Designing an antibody Fv against a Cohaesibacter DUF465 domain-containing protein

This site on the DUF465 domain-containing protein from Cohaesibacter mixes exposed leucines with acidic and basic side chains, spread over helices and a loop. A binder must cover the nonpolar patches while finding partners for the charges it shields from water.

Target sequence: MYHETHMLREEFPQEVDKLQTLMLDDEEFLKLAAEYTEVNRKILQIEHEERHASDFHLEELKKLRLALKDQVAARLQH

Starting Fv: VH: QVQLVQSGAEVKKPGASVKVSCKASGYSLLFDHTHWVRQAPGQGLEWMGYILPAIGDTKYNEKFRGKATMTSDTSASTAYMELSSLRSDDTAVYYCARDDITKGHLQYWGQGTTVTVSS VL: DIVMTQSPSTLSASVGDRVTITCKASQDTKSKLAWYQQKPGKAPKLLISDDEQQESGVPSRFSGSGSGTEFTLTISSLQPDDFATYFCQQGGDPVYTFGQGTKLEIK

Predicted starting complex, target first:
């Protein structure tokens, strides 16, 4: 189809092993990662014209993705 | 299962304020829009706006800007809508409802909160 | 804002009748047209989303049709439970708007 950008492993390339460990061991982290992945999927669908949304809502989703990325980053530093 | 449970009926005098609560269960309200919808007696539905708690974004119907204030307490899984400077024409049932950010429809609704403004 | 105009405002019909309710939008709704049923004292219930998509648990006699700016809700054979008020709503714009409602009454 198309290259999926902003995947968590691409955003944290030096932390891939820790990402996998946390997703297996920590239920709350798994939920956080799943939420990031879902928001990112919606953004990509809109950008590739597979989902319709206003520019306003696309911008809200991008803000949300950044907020989720920051939460993931905080968990990876612990 | 997704549920939205609202606070109980309120009777207020003109000039007062009221704060309606909407407690969410079965999902996190943090990542979705929580909308507020007004219905005056015998009238149709009127969209008031929404809040997206994770980033603090709000969107108001311009008719209600300055009248309504939408907030949330994510630790309590609760959204709030406050009406200020109440007038008799603010008498209505107020609903909260949930929407996925991009779907454009309201699948889950609270039971409604009746606010009555009378002297 | 996108203005939503429903017709008729009131509709009288008998059990077993086929009825249609029309909704017109002032602008393209971007495939984000929904229909709701509301009974007195209760919250609206979503029946149809995305112009034509029947929601889970909604009886098959309810159908949506149309696109762009003109839409129809059809009830193919009225049941006693269907006497209620119906609203269309557009969500193609960040500012949601509802039609004024159609009250479906027993004849």
């Amino acid at each position: 189809m198309y290259h999926e950008t902003h995947m968590l492993r691409e955003e944290f390339p030096q932390e891939v092993d820790k990402l996998q460990t946390l997703m297996l061991d920590d239920e709350e982290f798994l939920k956080l990662a799943a939420e990031y992945t879902e928001v990112n999927r919606k953004i990509l669908q809109i950008e590739h014209e597979e989902r319709h949304a206003s520019d306003f809502h696309l911008e809200e989703l991008k803000k949300l993705r950044l907020a989720l990325k920051d939460q993931v980053a905080a968990r990876l530093q612990h | 299962q997704v549920q939205l449970v609202q606070s109980g009926a309120e009777v207020k005098k003109p000039g007062a304020s009221v704060k309606v609560s909407c407690k969410a269960s079965g999902y996190s309200l943090l990542f979705d829009h929580t909308h507020w919808v007004r219905q005056a007696p015998g009238q149709g539905l009127e969209w008031m706006g929404y809040i997206l708690p994770a980033i603090g974004d709000t969107k108001y119907n311009e008719k209600f800007r300055g009248k309504a204030t939408m907030t949330s307490d994510t630790s309590a899984s609760t959204a709030y809508m406050e009406l200020s400077s109440l007038r008799s024409d603010d008498t209505a049932v107020y609903y909260c409802a949930r929407d996925d950010i991009t779907k454009g429809h309201l699948q889950y609704w609270g039971q409604g909160t009746t606010v009555t403004v009378s002297s | 804002d996108i203005v939503m105009t429903q017709s008729p405002s009131t509709l009288s019909a008998s059990v077993g009748d086929r009825v249609t309710i029309t909704c017109k939008a002032s602008q393209d709704t971007k495939s984000k047209l929904a229909w709701y049923q509301q009974k007195p004292g209760k919250a609206p219930k979503l029946l149809i989303s995305d112009d034509e998509q029947q929601e889970s648990g909604v009886p098959s006699r309810f159908s949506g049709s149309g696109s762009g700016t003109e839409f129809t809700l059809t009830i193919s054979s009225l049941q006693p439970d269907d006497f209620a008020t119906y609203f269309c709503q557009q969500g193609g714009d960040p500012v949601y708007t509802f039609g004024q409602g159609t009250k479906l009454e027993i004849k």

All structures and binding effects here are computed, and none is an experimental measurement. Numbering is sequential along each chain. Binder residues are marked heavy or light, and all others are the target's. Each mutant is made from and compared with the template, the best design so far.

Q: What does heavy Y50H/heavy D57K/light K32S do?

A: Predicted affinity is much lower. In the template, heavy Y50 hydrogen-bonds to E60, heavy D57 pairs with K63 near the like-charged E60, and light K32 grazes H52. The mutant cannot be placed reliably, so contacts offer no explanation.

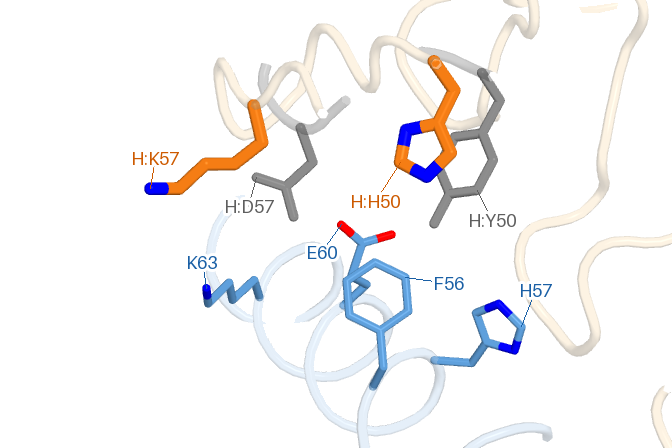
Heavy D57K and Y50H near F56, H57, E60 and K63, with old side chains gray, new ones orange and target residues blue. Each close-up shows one of several predicted models, with close polar atoms joined by dashes; a bond that most other predictions lack is treated as absent in the text.

Q: How does heavy L52R/D57R fare?

A: It is expected to be a much weaker binder. Arginines replace a leucine lying against E60 and the salt-bridge partner of K63. Two long cations may crowd each other, but there is no dependable structure to check.

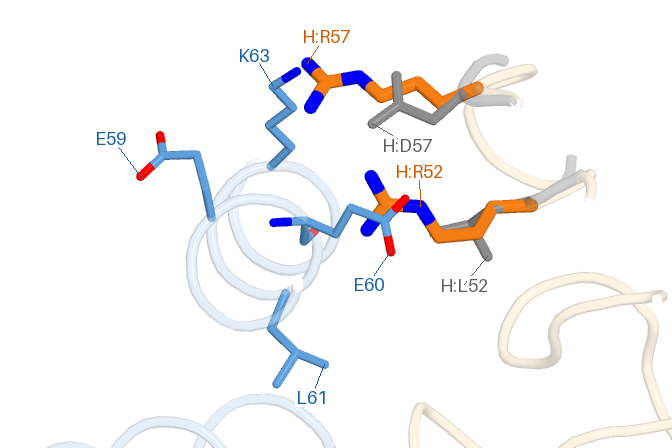
Heavy L52R/D57R overlaid on the template's pose, beside E59, E60, L61 and K63.

Q: What follows from heavy H33S/D57E?

A: It is predicted to impair binding severely, and its pose is uncertain. Serine may be too short to keep heavy H33's hydrogen bond to E60, while lengthening the acid could disturb its pairing with K63.

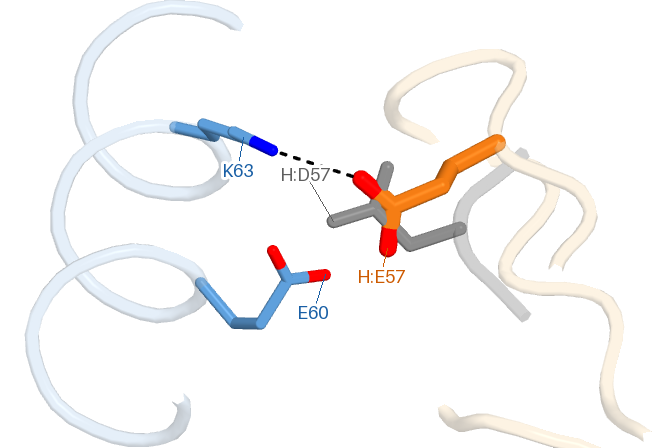
Heavy D57E with E60 and K63.

Q: How does heavy D32Y/heavy I55L/light K30Y compare?

A: Predicted affinity is lower. Heavy Y32 touches and hydrogen-bonds to E35, where aspartate had no lasting contact. Heavy L55 still meets K63, and light Y30 still meets H52. These contacts do not explain the decline.

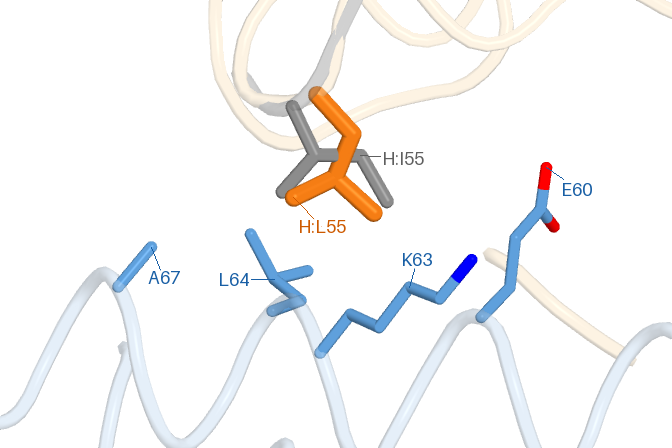
Heavy I55L among E60, K63, L64 and A67.

Q: What about heavy Y50H/L52I?

A: Predicted affinity is about the same, so the template stays. Histidine preserves tyrosine's hydrogen bond to E60, isoleucine lies against E60 as leucine did, and heavy I55 gains contact with L64. Both replacements appear to conserve the useful chemistry.

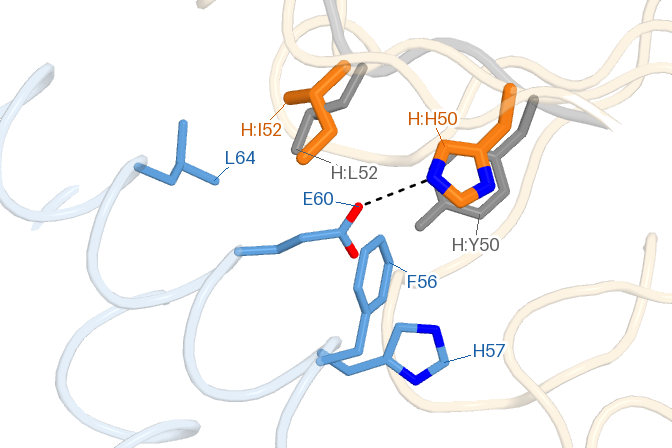
Heavy Y50H/L52I with F56, H57, E60 and L64.

Q: And heavy Y50F/L52F?

A: This is expected to be a weaker binder. Heavy F50, lacking a hydroxyl, loses the E60 hydrogen bond and rests against F56, while heavy F52 covers E60 and L64. Elsewhere, packing grows around F56 and E60 but recedes at H52 and A53. The missing bond or the added bulk could be responsible.

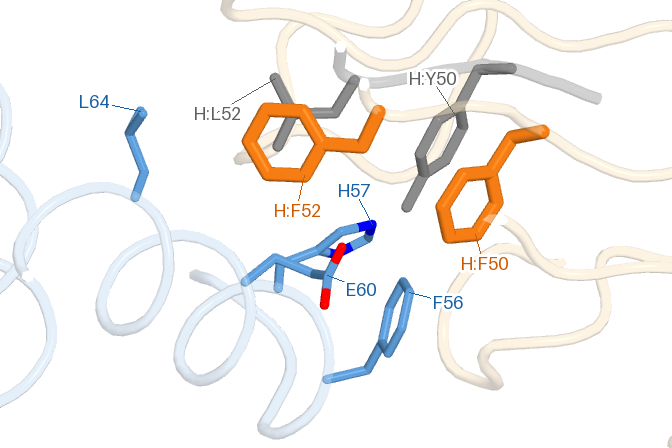
Heavy Y50F/L52F with F56, H57, E60 and L64.

Q: What does heavy F31T/light G92W do?

A: It is predicted to improve binding greatly and becomes the template. Heavy T31 retains phenylalanine's contacts with E35, L64 and L68. Light W92 spreads over H52, A53 and S54, where glycine made no lasting contact, and light K30 and K32 gain hydrogen bonds to H52. Covering this loop with a broad ring plausibly helps, though neither replacement is tested alone.

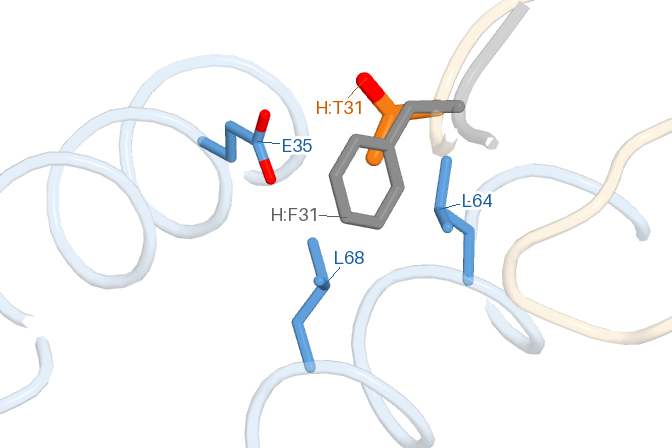
Heavy F31T with E35, L64 and L68.

Q: How does heavy L29S/I101V fare?

A: Predicted affinity is essentially unchanged, and neither replacement is kept. Heavy S29 only brushes K42, and valine preserves isoleucine's contacts with H57 and L61. Nearby gains and losses may cancel: heavy L30 picks up L68, for example, as heavy T31 releases it.

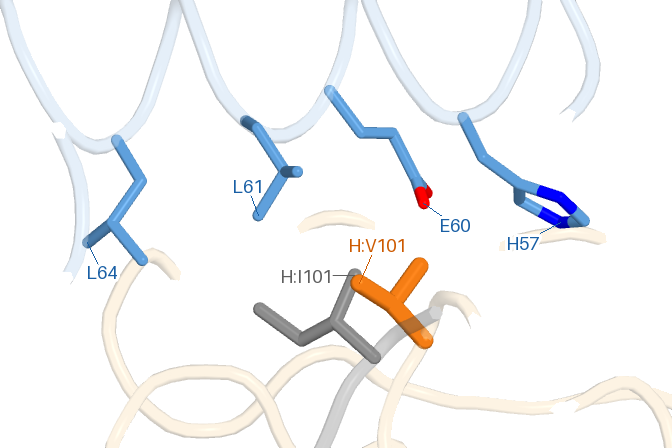
Heavy I101V with H57, E60, L61 and L64.

Q: What follows from heavy S28T/light K30Y/light G91Y?

A: Predicted affinity is far lower, with no trustworthy pose. In the template, heavy S28 skims E35, light K30 bonds to H52 through its backbone, and light G91 skims H57. A ring may not fit in place of that glycine, but the cause is unresolved.

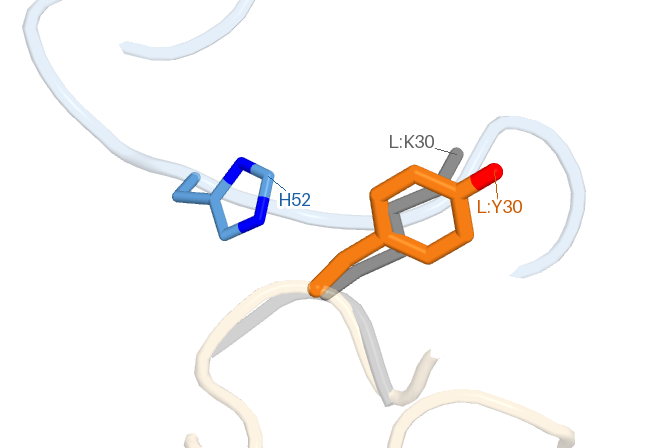
Light K30Y overlaid on the template's pose, beside H52.

Q: How does heavy S28N/L30Y/D100S compare?

A: It is expected to be a far weaker binder and cannot be positioned reliably. Heavy S28 and L30 had little contact, whereas heavy D100 held K42 by a salt bridge and a backbone hydrogen bond. Removing that charge is a plausible cost.

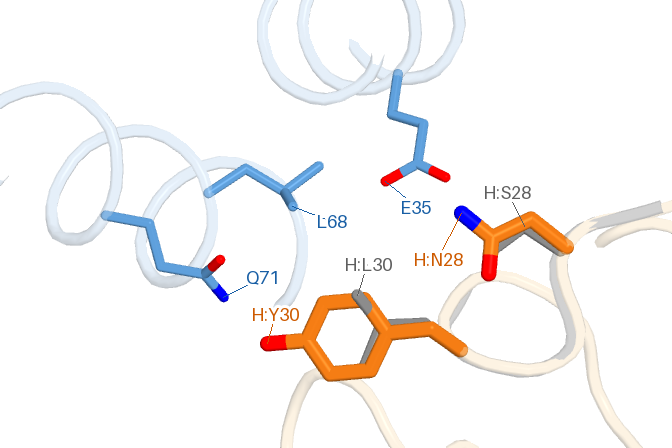
Heavy S28N and L30Y overlaid on the template's pose, near E35, L68 and Q71.

Q: What about heavy S28K/heavy I101Q/light K32T?

A: It is predicted to impair binding greatly. Heavy K28 finds no stable partner. Heavy Q101 keeps L61 and bonds to K42 but leaves H57, and light T32 loses lysine's hold on H52. Heavy T102 also releases R51. New hydrogen bonds to S54 and H57 apparently cannot compensate.

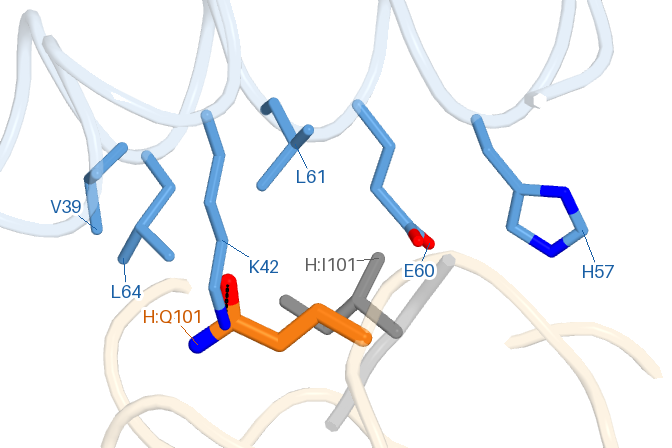
Heavy I101Q among K42, H57, E60 and L61.

Q: What does heavy L52Y/D100W do?

A: Predicted affinity is much lower, and no credible pose emerges. Tyrosine adds bulk where leucine met E60, and tryptophan cannot form aspartate's salt bridge with K42. Either could contribute.

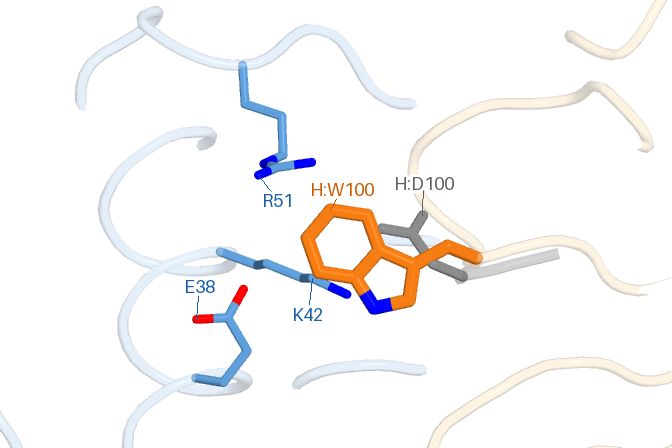
Heavy D100W overlaid on the template's pose, near E38, K42 and R51.

Q: And heavy K59Q/D100P?

A: This is expected to be a much weaker binder, of uncertain placement. Heavy K59 had rested against F56. Proline removes the charge facing K42 and constrains the backbone, which may distort the binder's loop.

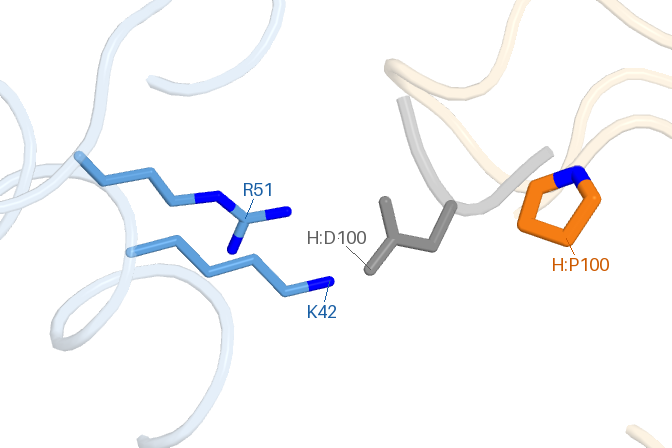
Heavy D100P with K42 and R51.

Q: How does light W92Y/P94H fare?

A: Predicted affinity is lower. Tyrosine covers A53 and S54 but misses H52, while histidine meets F56 as proline did. Light K30 loses its H52 bond, and heavy T102 its packing against R51 and L61. The broader tryptophan may suit this loop better, though histidine could share the blame.

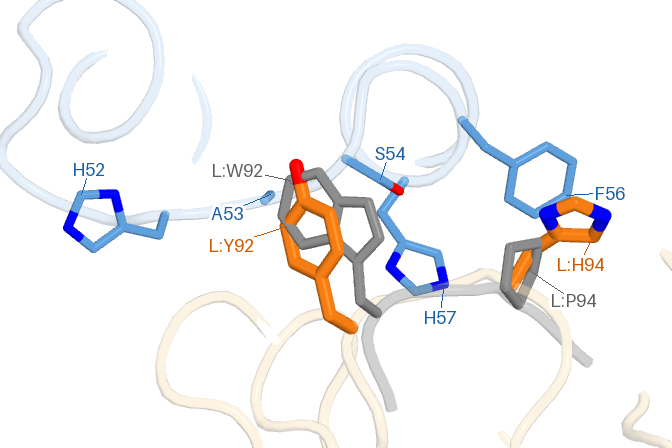
Light W92Y/P94H with H52, A53, S54, F56 and H57.

Q: What follows from heavy Y50M/heavy A54W/light K30L?

A: It is predicted to impair binding severely, and the Fv sits differently. Heavy M50 loses the E60 bond, and light L30 meets Q45 and R51 instead of H52. Where alanine grazed L64 and A67, heavy W54 contacts E28, K31, L32, E35 and L68. That new surface apparently cannot make up for the original arrangement.

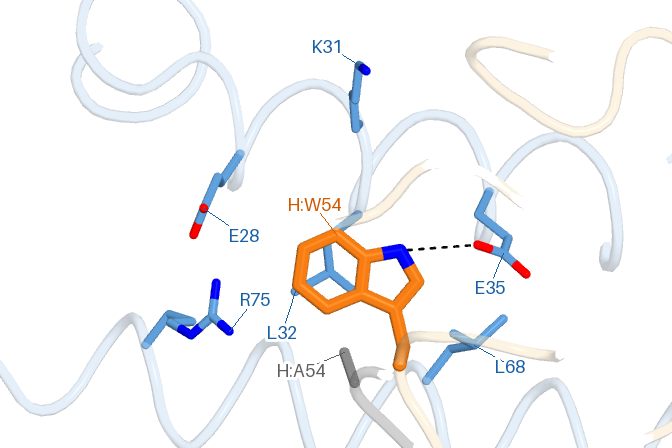
Heavy A54W near E28, K31, L32, E35 and L68, with the old binder overlaid on the new pose.

Q: How does heavy A54L/I55L/D57K compare?

A: It is expected to be a stronger binder and becomes the template. Heavy L54 settles against L64, A67 and L68, a nonpolar patch that alanine hardly reached, and heavy L55 retains K63 and L64. Heavy K57 gives up the K63 salt bridge for one with E60, turning a likely repulsion into attraction. Packing and charge may both help.

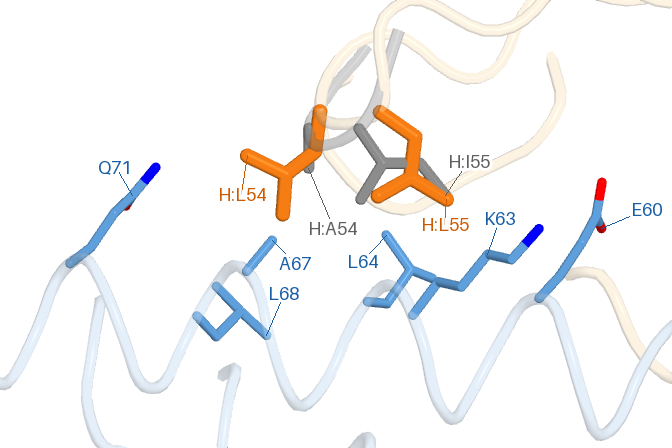
Heavy A54L and I55L near K63, L64, A67 and L68.

Q: What about heavy H33E/D100E?

A: Predicted affinity is lower. Heavy E33 puts a negative charge beside E60, where histidine made a hydrogen bond. Heavy E100 keeps the K42 salt bridge but approaches E38. Repulsion at either spot could explain the loss.

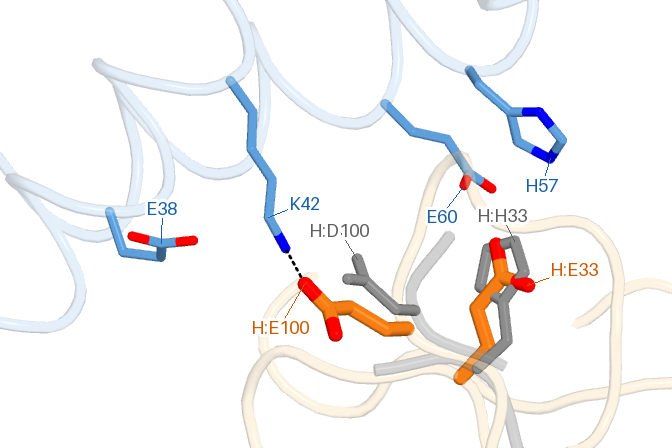
Heavy H33E/D100E with E38, K42, H57 and E60.

The best design carries heavy F31T/A54L/I55L/D57K and light G92W, and its predicted affinity is much higher than that of the starting Fv.

Final Fv: VH: QVQLVQSGAEVKKPGASVKVSCKASGYSLLTDHTHWVRQAPGQGLEWMGYILPLLGKTKYNEKFRGKATMTSDTSASTAYMELSSLRSDDTAVYYCARDDITKGHLQYWGQGTTVTVSS VL: DIVMTQSPSTLSASVGDRVTITCKASQDTKSKLAWYQQKPGKAPKLLISDDEQQESGVPSRFSGSGSGTEFTLTISSLQPDDFATYFCQQGWDPVYTFGQGTKLEIK

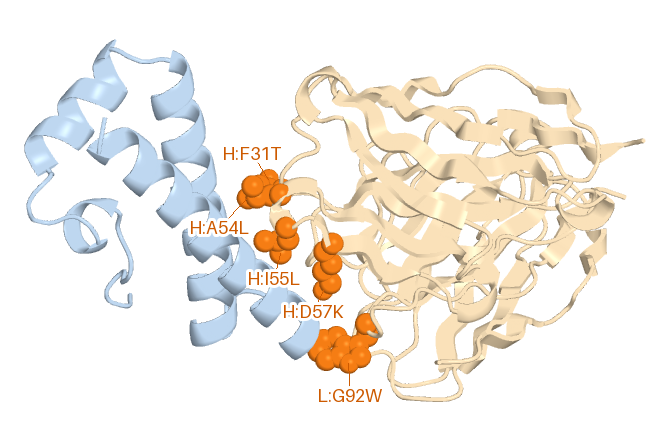
The final complex, with the target pale blue, the binder pale orange and side chains changed from the start as orange spheres.

The predictions favor complementary partners for the target's charges. E60 suits hydrogen-bonding side chains at heavy 33 (histidine) and heavy 50 (tyrosine or histidine), plus lysine at heavy 57, while K42 suits aspartate at heavy 100. They also favor aliphatic residues at heavy 52, 54, 55 and 101 along the helix bearing L61, L64 and L68, and tryptophan at light 92, supported by light K30 and K32, over the H52 loop.

They argue against adding an acid beside E60, removing its hydrogen-bond partners, neutralizing heavy 100, or placing large rings at heavy 52 and 54. These preferences are inferred from combined replacements, and context matters: heavy D57K appears both in a mutant with much lower predicted affinity and in the best design.